# Reading the interface between a minibinder and the toxin YafO

A tyrosine in a loop of YafO, a toxin from Salmonella enterica I, lay within reach of two helices of a 71-residue minibinder. The site around it included one target helix and the neighboring loops. The structures described here, and every effect on binding, were computed rather than measured.

Target sequence: MIRVCFAPEKTSINDVEKTYAIMLARYLSNERAISGYIGCWGGFERQTINANHIHKLHIKTPEETPWGKNIKQSDRKSDSFLIYASHYMFRNYYLFIGILHPDAHKRINQLLPGIISFSENNFQNRNERELRDLLCIS

Starting binder: MSLDEIKAKAEEIADEYFARVKSEDPDADPDREDVALMLMARVSQVLGINLMESENREEYEEVIDEVIDRH

Predicted structure:
């Protein structure tokens, strides 16, 4: 079962965060058609090998018109990203990192070292029992 | 905030959203569950409150569903 988790310090989530975490969990489960608010997937390993577990999805924001079903995922490009991590060992666990909006392309490269460190210190270094202690959406 | 106030705001936001979708991409046809989640999130942003963590979440979800049914 896919688990989308938040970092240990996160004790509550706002509704936007919760909405995108639910949508991320549904996307990762791969059990239904891709949401019109979810777009192109990408990684960051070409920029640095240390980012091999960091992922982005292009997204539409709540006030934007979603992509039509006739637009394939790889063509769904936006300047808003949902950033998440996959766990290096426990492959059903994912970390919700955040939403970059607006100007995601301009902002991501300078943020990436902090995003990698955040993932390493709060998520990748946890065993499965410690992962179960995190606030998660499934 | 009362359910009536939340419903009124949700109606306003939904009117704007569905009009925008119709104008920008009438073929978008987003899944109802996605629309409900996004509308809830947008209402929460505009009102500055957290509806999905509330004890009354299910009541808010019913209001959102009623609003969508009218559009």
């Amino acid at each position: 079962m896919i688990r989308v988790c938040f970092a240990p310090e996160k004790t509550s989530i706002n509704d936007v965060e919760k909405t995108y975490a639910i949508m991320l969990a549904r996307y990762l489960s791969n059990e239904r058609a891709i949401s019109g608010y979810i777009g192109c997937w990408g990684g960051f390993e070409r920029q640095t090998i240390n980012a091999n577990h960091i992922h982005k999805l292009h997204i539409k924001t709540p006030e934007e018109t979603p992509w039509g079903k006739n637009i394939k995922q790889s063509d769904r490009k936006s300047d808003s990203f949902l950033i998440y991590a996959s766990h290096y060992m426990f492959r059903n666990y994912y970390l919700f990192i955040g939403i970059l909006h607006p100007d995601a392309h301009k902002r991501i490269n300078q943020l990436l070292p902090g995003i990698i460190s955040f993932s390493e210190n709060n998520f990748q270094n946890r065993n499965e029992r410690e992962l179960r202690d995190l606030l998660c959406i499934s | 905030m009362s359910l009536d106030e939340i419903k009124a705001k949700a109606e306003e936001i939904a009117d704007e959203y569905f009009a925008r979708v119709k104008s920008e991409d009438p073929d978008a046809d987003p899944d109802r569950e996605d629309v409900a989640l996004m509308l809830m999130a947008r209402v929460s942003q505009v009102l500055g409150i957290n509806l999905m963590e509330s004890e009354n979440r299910e009541e808010y979800e019913e209001v959102i569903d009623e609003v969508i049914d009218r559009h």

Each design added substitutions to the best binder so far, called the parent sequence, and was compared with it.

## The central helix and its surroundings

The predicted outcome of M38R/R57E for engagement of the target was a large loss. Met38, in binder helix 2, had rested among the target's Thr19, Tyr20, Met23, Tyr37 and Pro62, while Arg57, in helix 3, lay near the like-charged target Lys18. No reliable complex emerged. Placing a charge in that largely nonpolar patch may have outweighed any relief of repulsion.

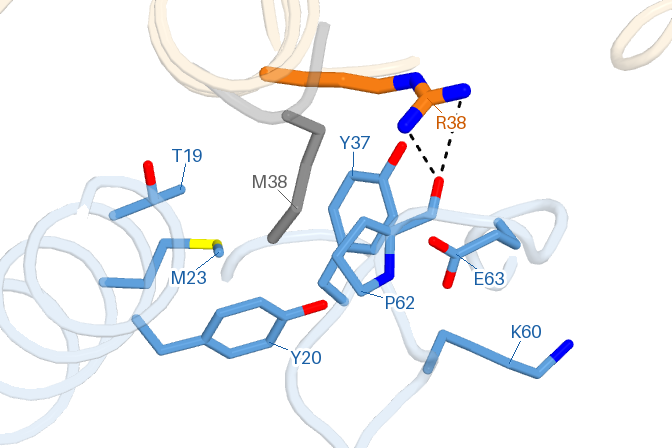
M38R beside target Tyr20, Met23, Tyr37 and Pro62, with the old side chain gray, the new one orange and target residues blue. These views use one predicted model apiece and draw its polar contacts as dashes; only those that persist from model to model count as bonds in the text.

Binding was evaluated for D27F/E33Q, which hurt it in the prediction. Loop position 27 only grazed the target with either side chain. In helix 2, Gln33 made hydrogen bonds where Glu33 had formed salt bridges to target Arg26 and Arg32, suggesting that this basic pair preferred a full negative charge.

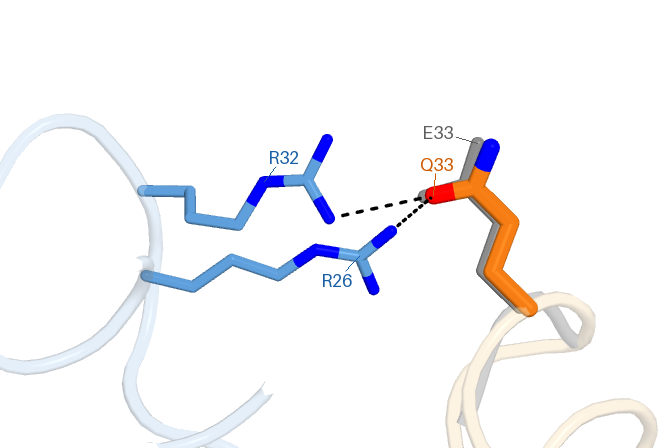
E33Q with target Arg26 and Arg32.

With N50D/M52I, predicted binding moved sharply downward. In the binder loop after helix 2, Ile52 preserved methionine's contacts with target Asp15 and Lys18. Asp50, however, lost asparagine's hydrogen bond to the target Ile13 backbone and brought a negative charge near Asp15, a plausible source of repulsion.

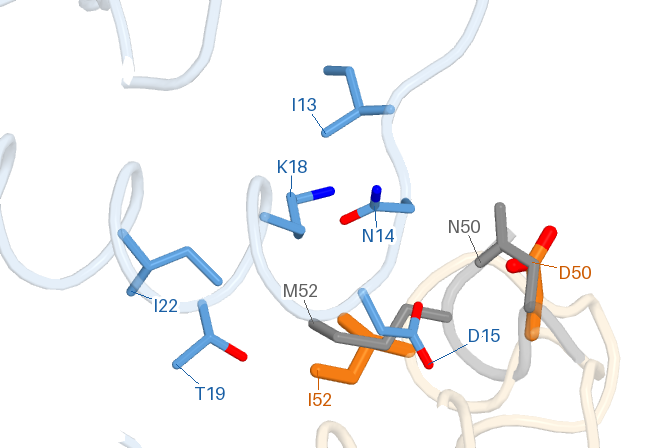
N50D/M52I near target Ile13, Asp15 and Lys18.

The modelled outcome of E24W/E53L was a large loss. Glu24, in helix 1, had hydrogen-bonded to target Thr65, and loop residue Glu53 had formed a salt bridge with target Lys18. Neither replacement could reproduce those interactions, but the resulting complex was too uncertain to show which mattered.

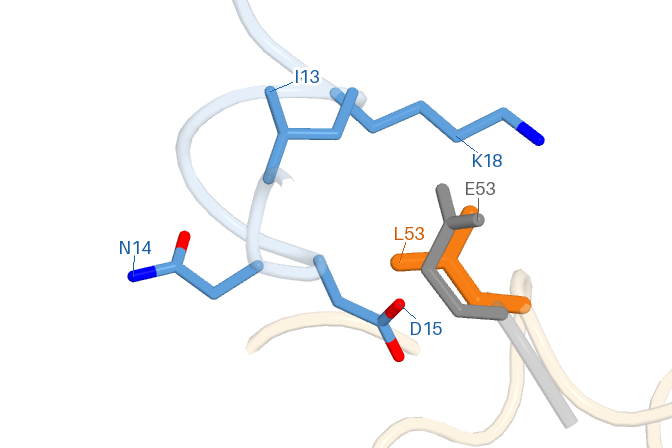
E53L near target Asp15 and Lys18.

Evaluation of R42Q/N50D indicated that it badly hurt predicted binding. Gln42, in helix 2, stayed against target Pro62 as arginine had, and added a hydrogen bond to its backbone. Asp50 again traded the bond to target Ile13 for proximity to Asp15. This recurrence cast suspicion on N50D, although it was never tested alone.

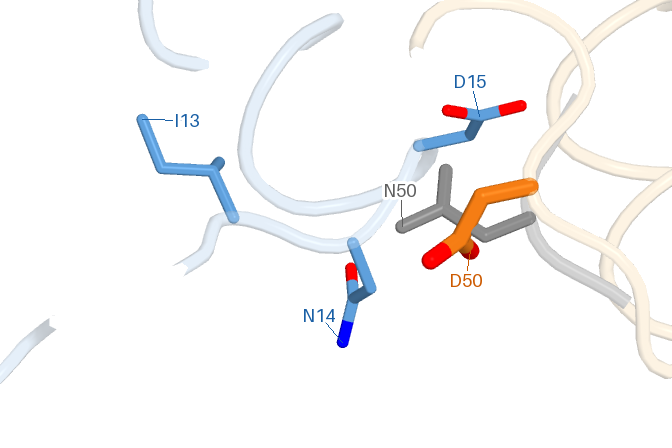
N50D beside target Ile13, Asn14 and Asp15.

## Contacts with the target's loops

For R20L/L51K, the computed direction was downward. In helix 1, Leu20 leaned on target Thr65 but lacked arginine's hydrogen bond to the Glu63 backbone. Loop residue Lys51 lost the backbone hydrogen bond that Leu51 had made to target Asp15. Salt bridges from binder Asp34 and Glu53 also disappeared, so the damage may have been spread across the interface.

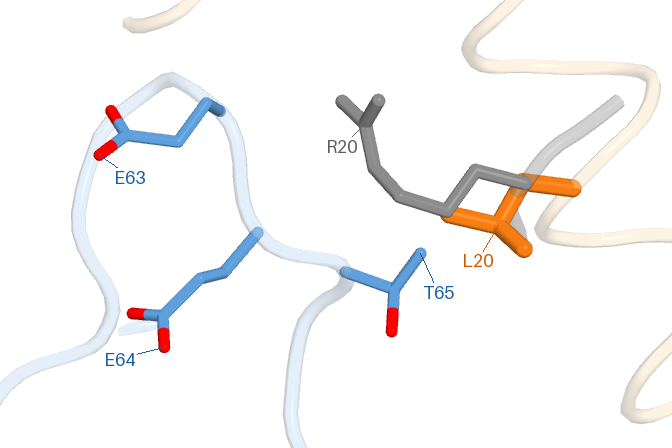
R20L beside target Glu63, Glu64 and Thr65.

The predicted outcome of N50K/L51M was an improvement. Lys50 hydrogen-bonded to target Ser12 in place of asparagine's bond to Ile13, and Met51 kept the backbone bond to target Asp15. A positive charge may have suited the neighborhood of that aspartate, though the two substitutions could not be separated. Despite losing the salt bridge from binder Glu53 to target Lys18, this design became the parent sequence.

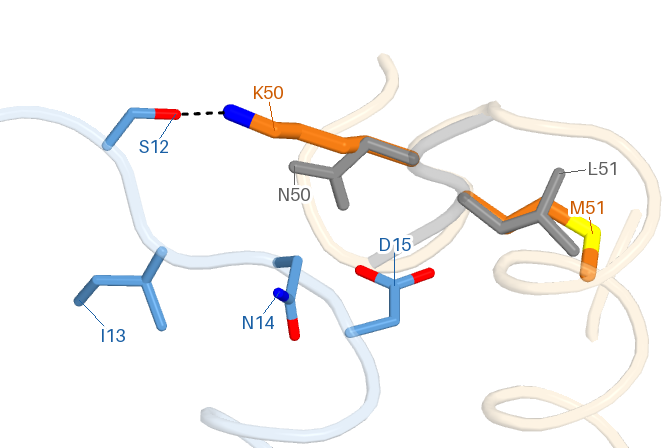
N50K/L51M near target Ser12, Ile13 and Asp15.

D34E/L37Y, both in helix 2, neither helped nor hurt modelled binding appreciably. Glu34 retained aspartate's contacts with target Met23 and Ser35 but lost those with Arg26 and Tyr37. The binder's new tyrosine settled against target Ile22 and Met23, where leucine had made only glancing contact. Gains and losses may have cancelled, and the parent sequence was kept.

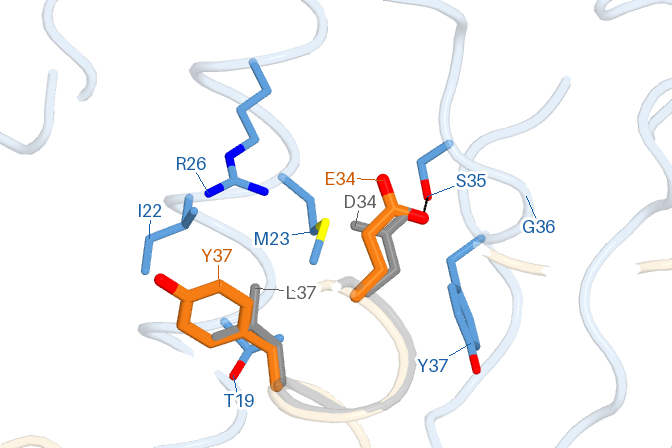
D34E/L37Y with target Ile22, Met23, Arg26, Ser35 and Tyr37.

Predicted binding fell steeply with D29Q/M38K. Loop residue Asp29 had only brushed target Lys69, whereas Met38 had occupied the center of the interface. The new complex could not be placed with confidence. As with arginine earlier, a charge facing target Met23 and Tyr37 was the likelier problem.

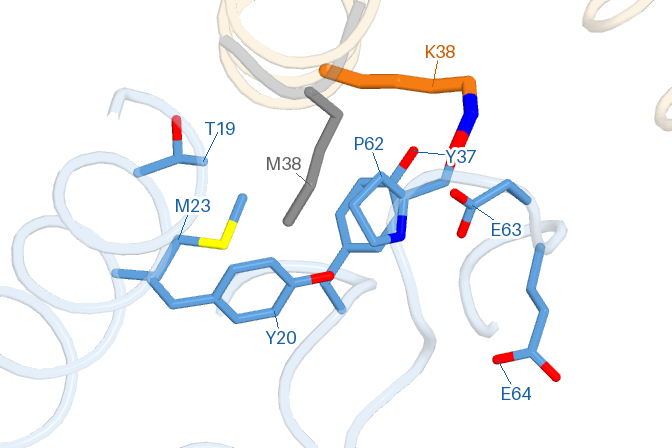
M38K among target Tyr20, Met23, Tyr37 and Pro62.

The computed outcome of A28Q/K50R was a loss. Loop position 28 remained at the fringe near target Pro66, and Arg50 kept lysine's hydrogen bond to target Ser12. These contacts did little to explain the result, although binder Asp34 lost its salt bridge to target Arg26. Positive charge at position 50 did not by itself guarantee a favorable prediction.

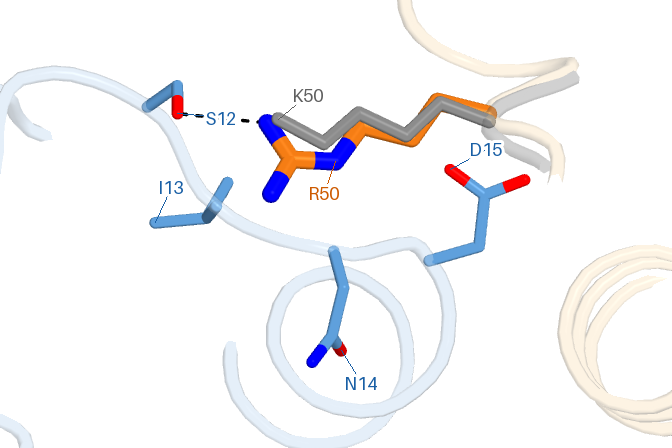
K50R near target Ser12 and Asp15.

## The binder's helical faces

Binding was evaluated for V21W/S44N, which was predicted to hurt it severely. In helix 1, Trp21 extended valine's contact with target Thr65 to Pro66. In helix 2, Asn44 preserved serine's hydrogen bond to target Asp15. Binder Lys50 lost its bond to target Ser12, so the larger side chains may have shifted the fit, but the contacts offered no clear cause.

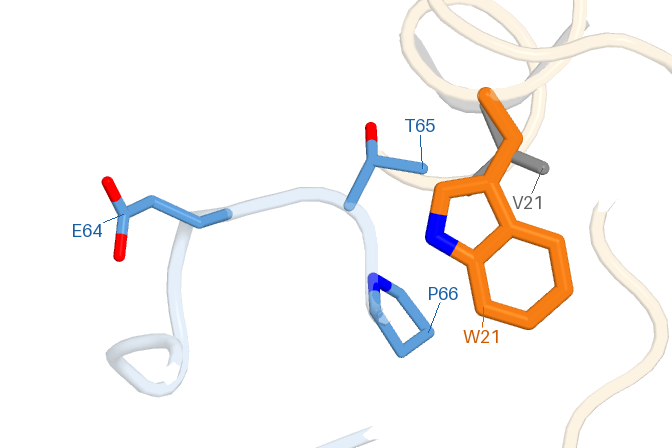
V21W beside target Thr65 and Pro66.

With V21T/M38Y, the modelled trend was strongly downward. Threonine made the position facing target Thr65 more polar, while tyrosine put a rigid ring and a hydroxyl where Met38 had met target Met23 and Tyr37. Crowding was plausible, but no trustworthy bound arrangement was available to support it.

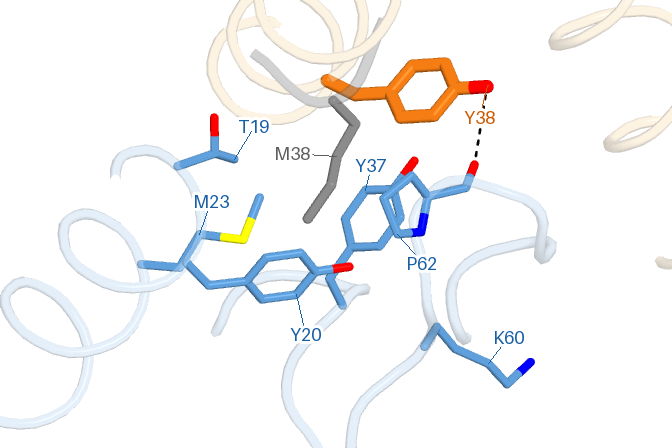
M38Y among target Tyr20, Met23, Tyr37 and Pro62.

The predicted outcome of E33F/M38F was a large loss. Phe33 lay against target Ile22 and Arg26, giving up glutamate's salt bridges to Arg26 and Arg32. Phe38 reached the same target residues as methionine. The missing charge, the bulkier ring or both could have been responsible.

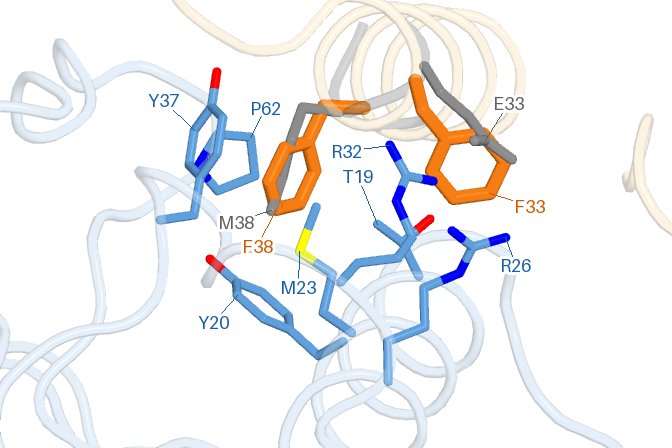
E33F/M38F with target Met23, Arg26, Arg32, Tyr37 and Pro62.

Evaluation of M38I/L39I showed that it helped predicted binding. Ile38 kept methionine's contacts with target Met23, Tyr37 and Pro62 but let go of Thr19 and Tyr20. Its helix 2 neighbor, position 39, made no lasting target contact before or after. Binder Arg20 gained a hydrogen bond to the target Glu64 backbone, while Asp34 lost its salt bridge to target Arg26. A compact nonpolar side chain may have seated the binder better, although an indirect effect of Ile39 was also possible. This design became the parent sequence.

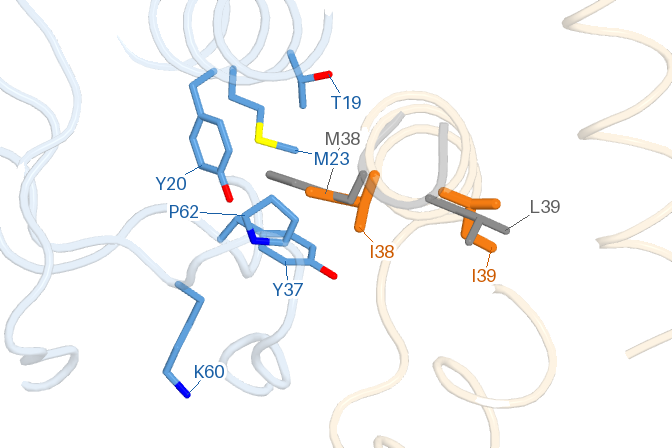
M38I/L39I near target Met23, Tyr37 and Pro62.

## The rim of the interface

For A28L/R57K, computed binding showed no clear direction. Leu28 reached target Pro66, which alanine had only skimmed, and Lys57 no longer lay close to target Lys18 as arginine had. However, binder Pro30 lost contact with Pro66, and Asp31 lost its salt bridge to target Lys69. The apparent trade left the parent sequence in place.

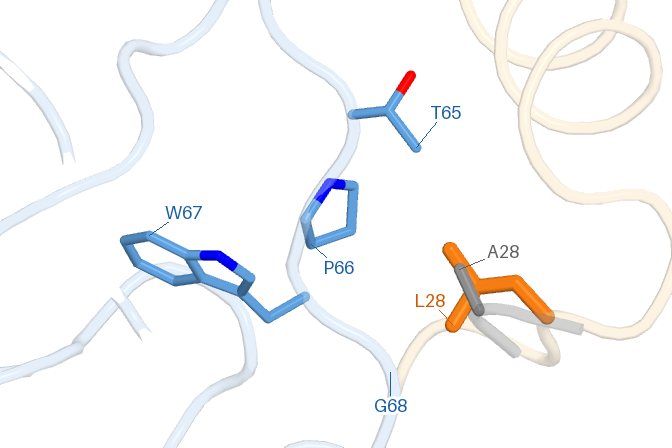
A28L beside target Pro66 and Trp67.

The modelled outcome of D31N/D34S was a large loss. Loop residue Asn31 gave up aspartate's salt bridge to target Lys69. Ser34 still met target Ser35 and Tyr37 but no longer reached Met23, and binder Glu33 lost its salt bridge to target Arg32. Removing both negative charges probably weakened the match to this basic region.

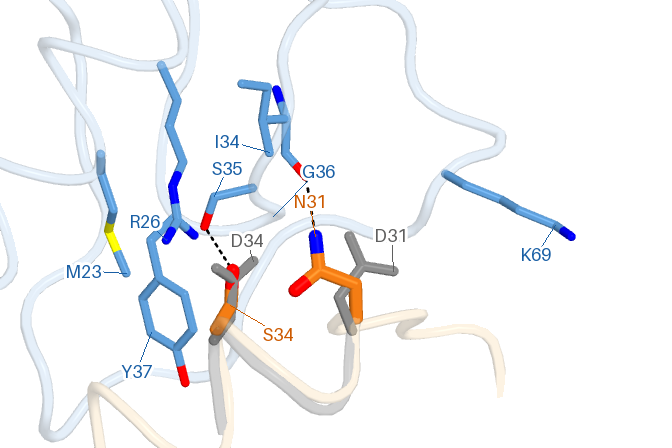
D31N/D34S with target Met23, Ser35, Tyr37 and Lys69.

D25E/M40I neither helped nor hurt predicted binding to any clear degree. Loop residue Glu25 reached target Gly68, and Ile40, in helix 2, met target Asp15, firming up previously marginal contacts. Binder Asp29 also gained a salt bridge to target Lys69, while Arg20 and Ala41 lost some packing. The added contacts brought no evident net benefit, and the design was set aside.

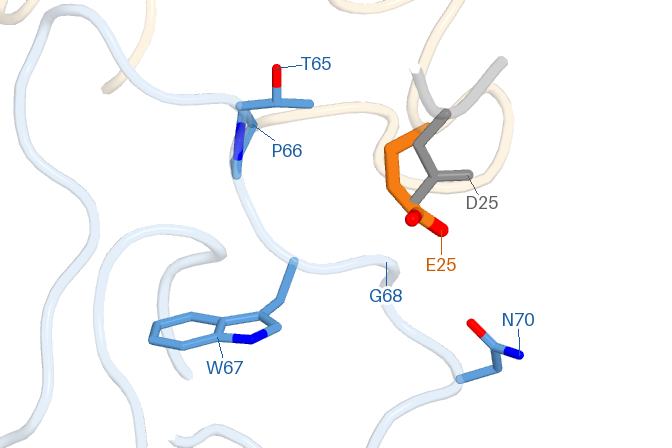
D25E near target Pro66 and Gly68.

With A28L/E53D, predicted binding stayed about level. Leu28 again took over contact with target Pro66 from binder Pro30. Asp53 exchanged glutamate's hydrogen bond to target Ser12 for a salt bridge with Lys18. Each substitution apparently swapped one interaction for a comparable one, and neither was carried forward.

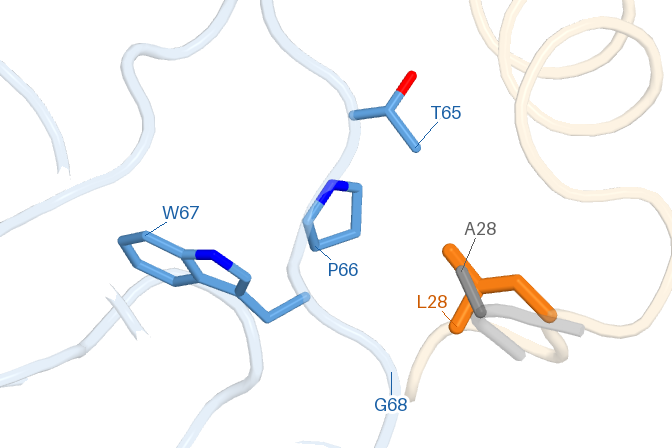
A28L near target Thr65, Pro66 and Gly68.

The computed outcome of E24W/E53R was a large loss. Tryptophan removed the carboxylate that had hydrogen-bonded to target Thr65, while arginine replaced the partner of target Ser12 with a positive charge near Lys18. No dependable complex was obtained. Both designs containing E24W behaved this way, but both also removed the acid at position 53, leaving the cause unresolved.

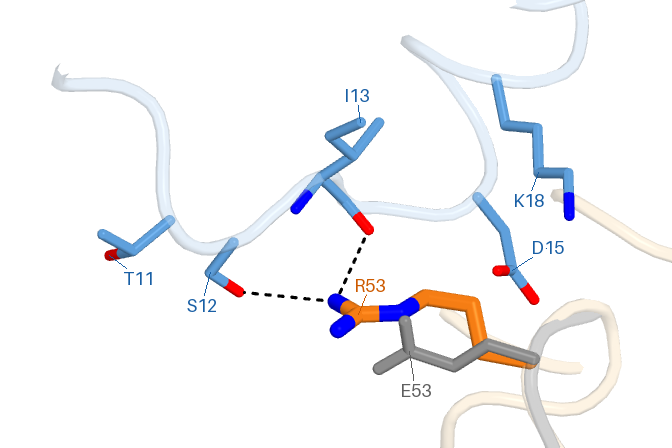
E53R near target Ser12, Asp15 and Lys18.

## What the YafO surface asks of a binder

The best design combined M38I/L39I with N50K/L51M. It had a confidently modelled interface and was predicted to bind far better than the starting binder.

Final binder: MSLDEIKAKAEEIADEYFARVKSEDPDADPDREDVALIIMARVSQVLGIKMMESENREEYEEVIDEVIDRH

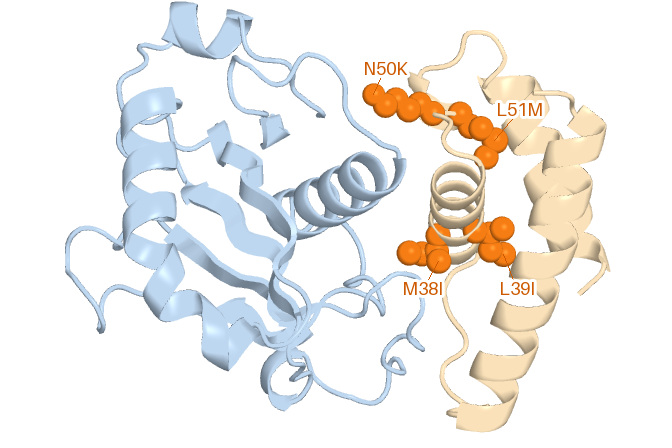
The whole final complex, with the target pale blue, the binder pale orange and side chains that differ from the start shown as orange spheres.

At the center, the predictions favored a moderately sized nonpolar side chain at binder position 38, facing target Met23, Tyr37 and Pro62. The best design had isoleucine there, with Ile39 beside it, while every design with a charged or aromatic residue at 38 fared much worse.

Around that center, they favored keeping the binder's acids: Glu33 for target Arg26 and Arg32, Asp31 for target Lys69, and aspartate or glutamate at positions 34 and 53. In helix 1, they favored retaining Arg20 for the target backbone at Glu63 and Glu64, with Val21 and Glu24 against target Thr65.

Near target Ser12 and Asp15, the preferred binder loop paired Lys50 with Met51 and kept its backbone hydrogen bonds to Asp15. The predictions argued against aspartate at binder position 50 and tryptophan at 21 or 24, and showed little reward for extra contacts at the rim. Because all substitutions came in pairs, these preferences for individual positions remained inferences.